The target was a putative PIN-family toxin component of a toxin-antitoxin system from Candidatus Paceibacterota.

Target sequence: MKKPLVVIDTNIFISGLIIPRGHPYKVIRLWQDARFDVVISEQLLAEIDDVLQRKKIAARYHLTADSIKKITELLLQQGKMTSPSSGKLTVRDPKDQFILDTAFSSSADFLVTGDEDLLVLANGFSLKKLQIVTPKKFIDHISTV

Starting minibinder sequence: QIYRISFKTKKKFLSRQIALAEEVLREESSNDERKFALEFLEFVLRMARETKEQAEEEGSSGAEELEEKALKYISELKEAIKKNQ

Folding the sequences together gives this model.
């Protein structure tokens, strides 16, 4: 089967990067196992840089630092970018709008988020192939195929 | 449409990691902090080498400078770690 193209809400990606358990973490592990491709943004890279600059985290959690390094290397090598354009669905929060526009502009198969304002759109029309899902639902999908 | 991450974007990110290592060398740091910086400079070195072709394709310079700075600070961090056993 063709690998899905996935936009991961930045807070989910960062949570999975720094917390070595839970659903966000499992999503990152599936990506490391090449189960899907990720669309990224300058915002995600900036937030990874902010995490790396917090030396306290690195010194306290050496294993986590090694994981962050490996994930960042993979992201820079394999990650894809897009230039989001407006015009599909409109939402109130500019960050949610940016993520949604990214998903549509990239023709992503999934948008992985915990944001209820985005998840409620899953019941709407005109999403085409895009599925807006929680990390748990995304993991369940990947596991059944 | 999607596209790979440009060399300009990679250079910006990698340069910030070099600056972080320079800060660790300049300030009073623990050996754990030095080892962390060293690991990220080794990553920077690999990425600098892997991106040389991309930099040339995009008409950009700076991959060699990233490599040179990474090697320099790797050497300095290793010396600092040894001296502070």

All structures and effects on binding described here were computed, and none has been tested by experiment.

The first design carried the binder mutation I2Q and ranked lower than the starting sequence, which remained the template. In the binder's N-terminal loop, I2 had rested against target L5, K80 and S106. With glutamine the model found no reliable binding arrangement, suggesting that this patch preferred a nonpolar side chain.

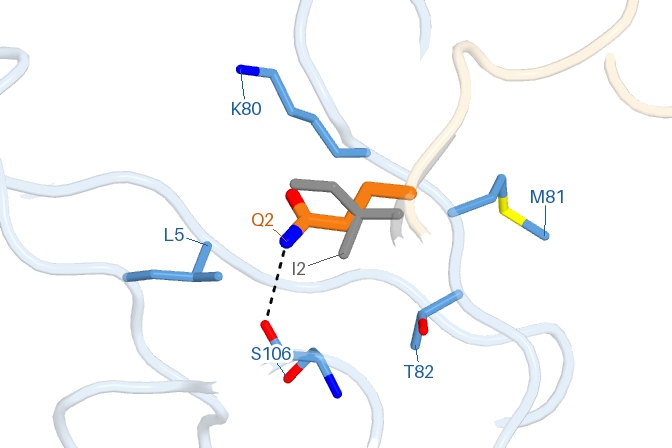
I2Q near target L5, K80 and S106, with the old side chain in gray, the new one in orange and target residues in blue. The close-ups each come from a single predicted structure, whose polar contacts are dashed; only those that persist from model to model count as bonds in the text.

With E50L, in the binder's second helix, computed binding went up sharply. E50 had hydrogen-bonded to target Q77 but also held a negative charge close to target E73. Leucine only grazed those two residues, so relief of repulsion was a likelier explanation than new packing. Elsewhere, binder K10 gained a hydrogen bond to target Q77, and binder E39 a salt bridge to target K69. This design became the template.

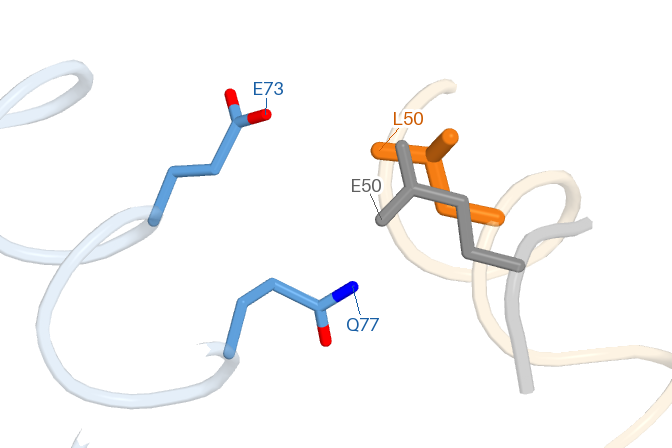
E50L beside target E73 and Q77.

E39F and M47L together ranked far lower than the template. Binder E39 had touched target A65 and paired with K69, while binder M47 had lain against target E73, L76 and Q77. The mutant could not be placed with confidence. Losing the salt bridge or methionine's flexible reach could each have contributed.

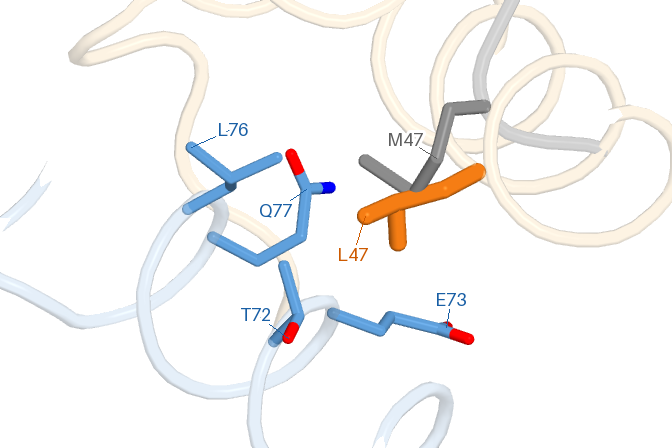
M47L laid onto the earlier design's pose, with target T72, E73, L76 and Q77.

R16K and Q17K, in the first helix, left computed binding about the same. Binder R16 had formed a salt bridge with target D49, and binder Q17 a hydrogen bond. Both lysines formed salt bridges to that aspartate, but binder F13 and F40 lost some hydrophobic packing, which may have offset any benefit. The template was kept.

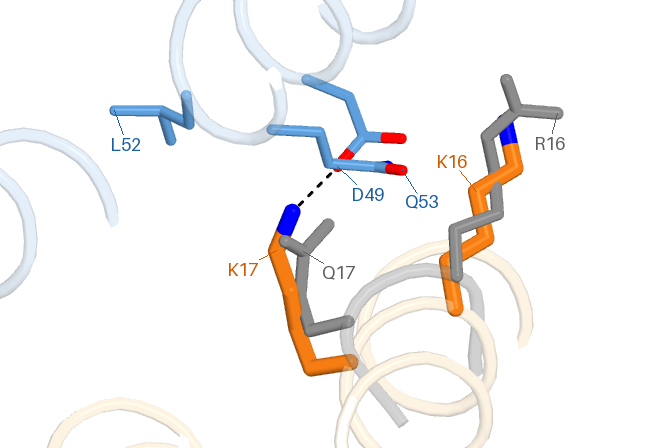
R16K and Q17K with target D49, L52 and Q53.

A design combining F36L and L50A ranked lower. Binder F36 had packed against target A58, whereas leucine merely brushed target Y61. Alanine at binder position 50 kept only a faint touch on target Q77, and binder K10 lost its hydrogen bond to that residue. Either smaller side chain might have loosened the fit.

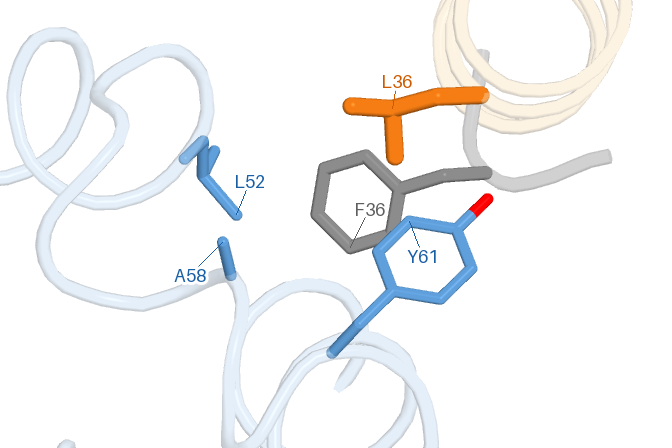
F36L near target L52, A58 and Y61.

Computed binding went down with Y3R and E39S. Arginine preserved the binder loop's backbone hydrogen bond to target M81, but lost tyrosine's packing against target M81 and T82 and its hydrogen bond to S83. Serine replaced the salt bridge to target K69 with a backbone hydrogen bond. Both positions gave up side-chain contacts, so neither could be singled out.

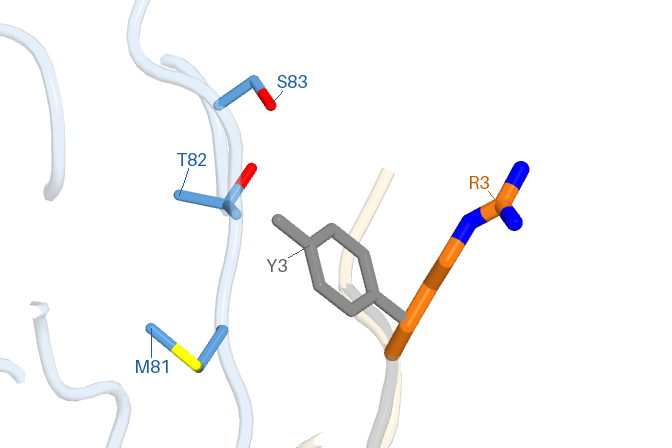
Y3R alongside target M81, T82 and S83.

F13M with L20I ranked about level with the template and was not carried forward. Binder F13 had contacted target I48, D49, L52, T72 and L76. Methionine retained I48, D49 and L76, and isoleucine met target Q53 as leucine had. A flexible hydrophobic side chain apparently could stand in for the ring, at least in this pairing.

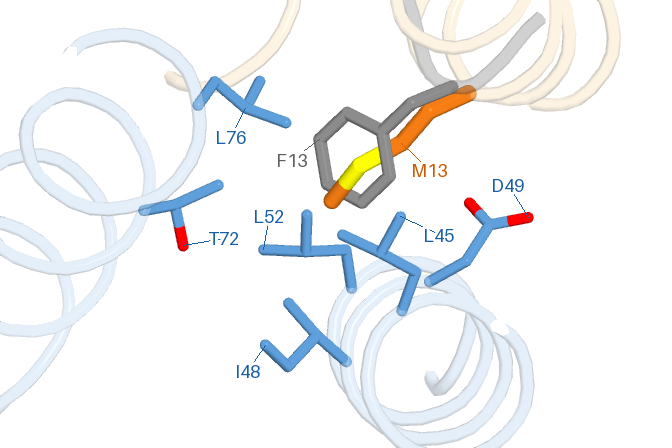
F13M among target I48, D49, L52, T72 and L76.

With I5Q and F36L, computed binding went down steeply. Binder I5 had nestled against target I40, L76, G79 and M81, and binder F36 against target A58; the mutant had no dependable pose. A polar amide in the largely hydrophobic site around I5 was a plausible cause, although F36L had also appeared in an earlier design that ranked lower.

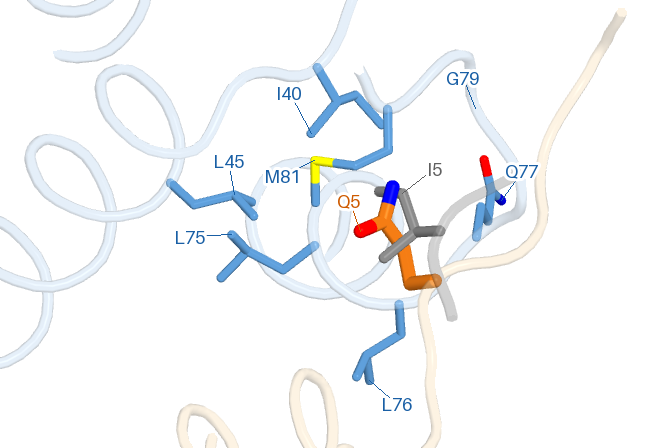
I5Q with target I40, L76, G79 and M81.

Q1H made little difference to the ranking, and the template stayed. Histidine at the binder's N-terminus kept the backbone hydrogen bond to target T82 and lost the one to target S105, which therefore seemed dispensable here.

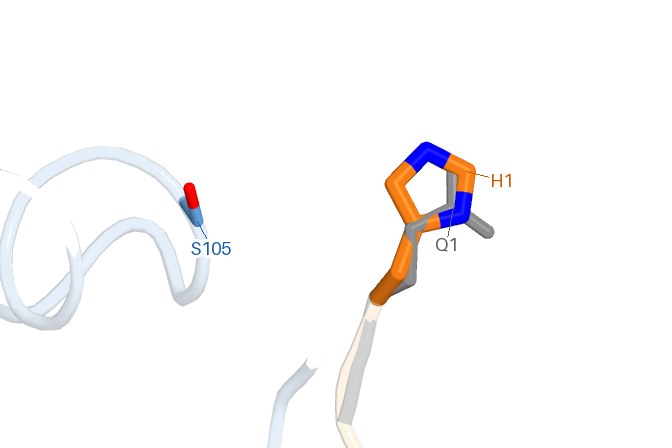
Q1H near target S105.

F13N on its own ranked far lower. Asparagine hydrogen-bonded to target D49 but gave up all of the ring's packing across the two target helices. Binder K10 and Q17 also lost hydrogen bonds to target L76 and D49, respectively. Set beside the tolerated methionine, this suggested that binder position 13 needed hydrophobic bulk.

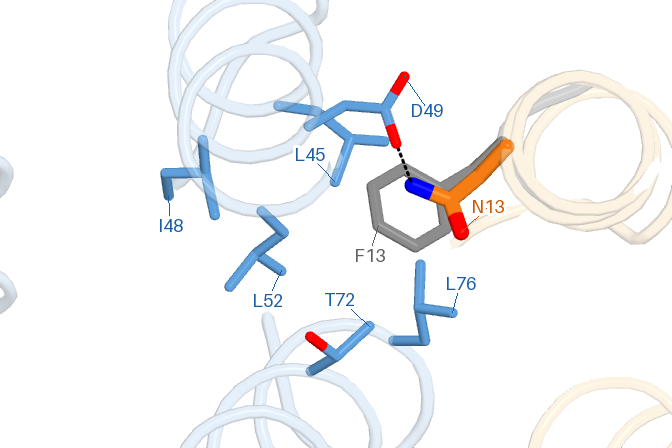
F13N among target I48, D49, L52, T72 and L76.

Q1T and R16D sent computed binding far down. Threonine kept both backbone hydrogen bonds of binder Q1. Aspartate at binder position 16 still touched target D49, but put a like charge where a salt bridge had been. That repulsion was the more probable cause, though it was not tested alone.

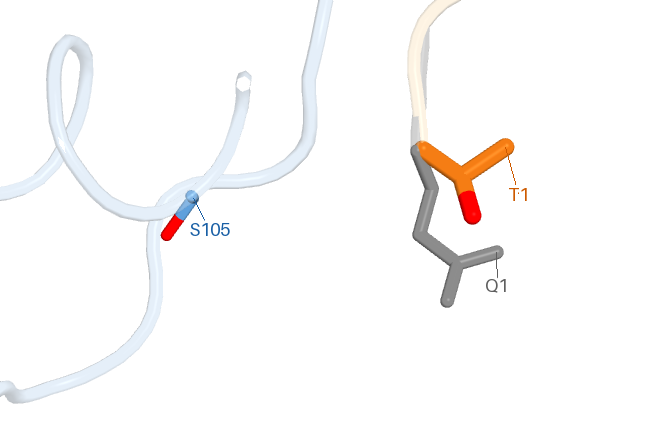
Q1T near target S105.

The design with I5V and L20N ranked higher and became the template. Valine kept the packing against target I40, L76 and M81 while dropping G79, and asparagine touched target Q53 as leucine had. Target L52 now met binder F36 instead of binder F13. The smaller valine may have fitted its site more comfortably, but the contacts did not clearly explain the gain.

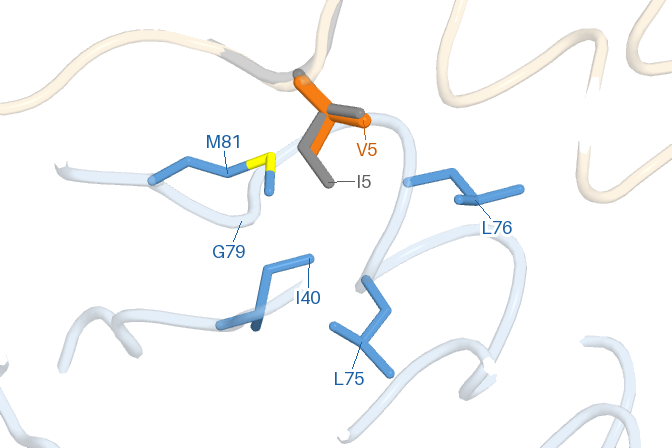
I5V with target I40, L76, G79 and M81.

R4Q with V5T ranked far below the new template. Binder R4 had only skimmed target G79, whereas binder V5 had sat against target I40, L76 and M81. No trustworthy pose emerged for the mutant. Threonine has nearly valine's shape but swaps a methyl for a hydroxyl, so the result again hinted that polarity was unwelcome there, without excluding a role for R4Q.

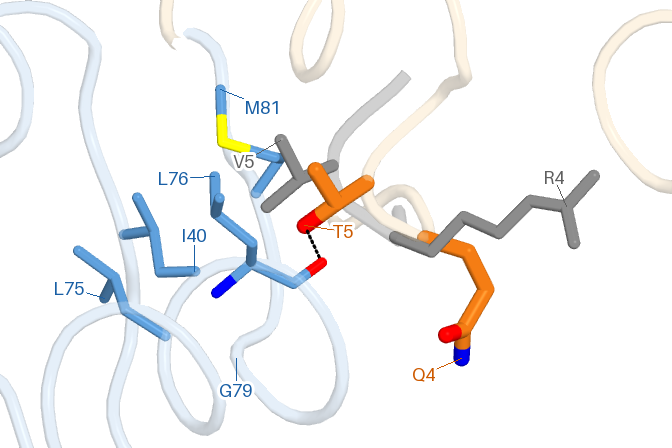
V5T and R4Q with target I40, L76, G79 and M81.

Y3L and E39D brought computed binding down by a large margin. Leucine kept the backbone hydrogen bond to target M81. The shorter aspartate kept the salt bridge to target K69 but no longer packed against it, and binder Q1 lost its backbone bond to target S105. These modest changes did not account well for so large a drop.

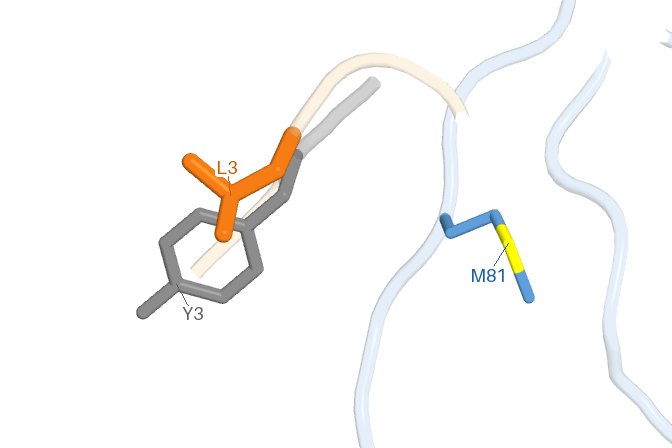
Y3L beside target M81.

Pairing I2V with the reversion V5I gave a design that ranked lower. Valine at binder position 2 kept target K80 and S106 but touched M81 in place of L5. Isoleucine at position 5 regained target G79, while binder F36 lost target L52. The loop may have preferred the longer side chain at position 2 and the shorter at position 5.

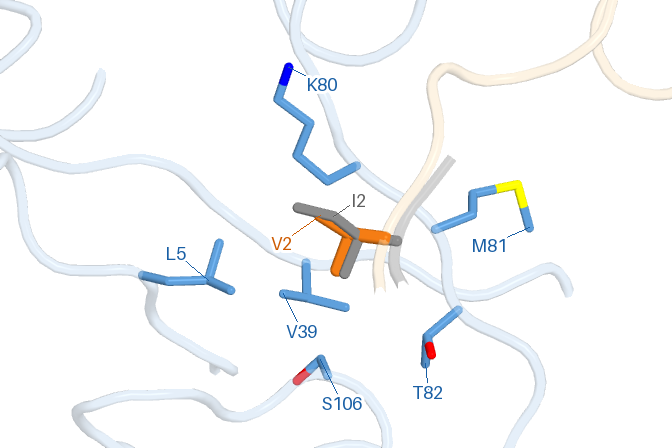
I2V near target L5, K80, M81 and S106.

When V5I was combined with M47I, computed binding also went down. Binder I5 again reached target G79. Binder I47 kept target E73 but lost methionine's contacts with target L76 and Q77, perhaps because the branched side chain reached less far. Since V5I was shared with the previous design, it could have contributed to both declines.

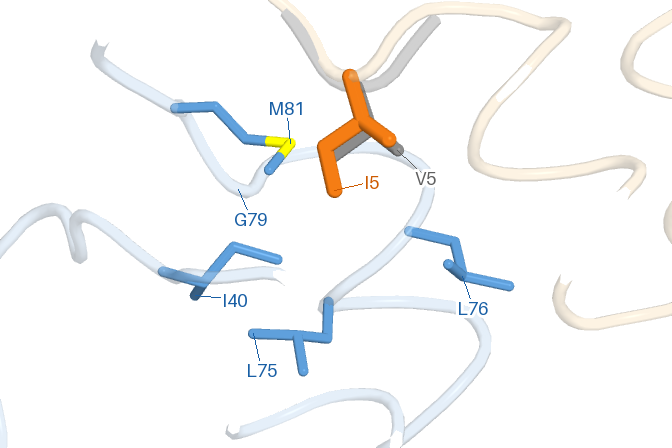
V5I with target I40, L76, G79 and M81.

With R16K and T51N, computed binding went up, and both were carried into the template. Binder T51 had scarcely reached target Q77; asparagine hydrogen-bonded to it, and binder L50 now packed against it too. Binder K16 still touched target D49, though without arginine's salt bridge. The added contacts at Q77 seemed the likelier source of the gain, but neither mutation was tried alone.

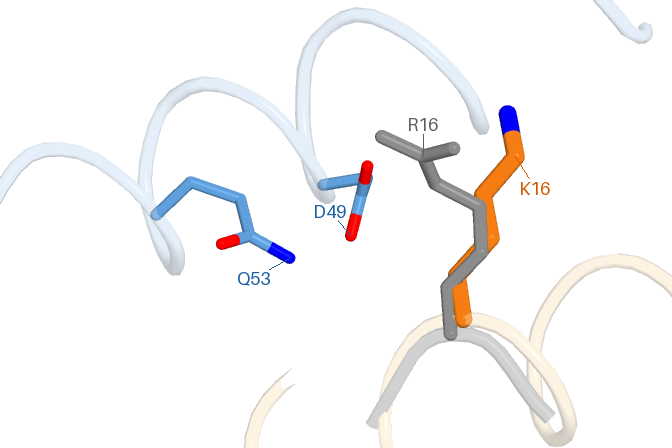
R16K beside target D49 and Q53.

K10W and F36D ranked far lower and were not kept. Binder K10 had packed against target L76 and hydrogen-bonded to its backbone and to target Q77, while binder F36 had lightly touched target L52 and A65. The mutant's placement was uncertain. A bulky indole probably could not reproduce lysine's bonds, and aspartate may have been poorly suited to nonpolar neighbors.

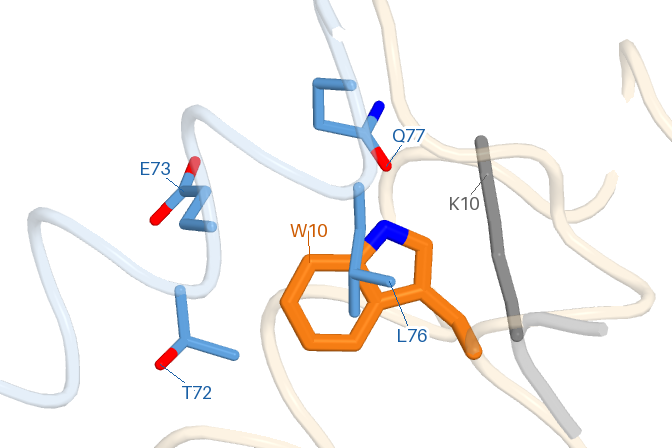
K10W laid onto the earlier design's pose, with target T72, E73, L76 and Q77.

The best design overall carried I5V, R16K, L20N, E50L and T51N. It ranked far higher than the start and had a confidently predicted interface.

Final sequence: QIYRVSFKTKKKFLSKQIANAEEVLREESSNDERKFALEFLEFVLRMARLNKEQAEEEGSSGAEELEEKALKYISELKEAIKKNQ

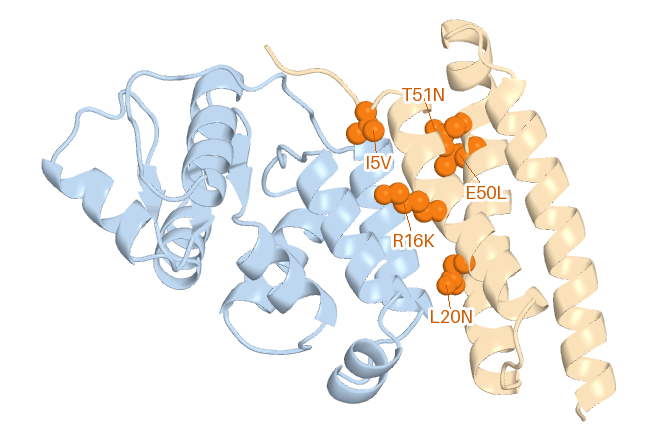
The final complex, with the target in pale blue, the binder in pale orange and side chains that differ from the start as orange spheres.

Taken together, the predictions favored hydrophobic anchors bordered by well-matched polar groups. In the binder's loop, that meant isoleucine at position 2 against target L5 and K80, tyrosine at 3 with its backbone bonded to target M81, and valine at 5 against target I40, L76 and M81. In the helices, it meant a large nonpolar residue at 13 and methionine at 47. Binder F40 and F43 also packed against the target around K69, but were never varied.

Around those anchors, the favored designs placed binder K10 and N51 at target Q77, binder E39 at target K69, and a positive residue at binder position 16 beside target D49. Many of these preferences came from paired mutations and remained tentative. The predictions argued against polar side chains at binder positions 2, 5 and 13, and against acidic ones at 16 and 50, where they faced the negative charges of target D49 and E73.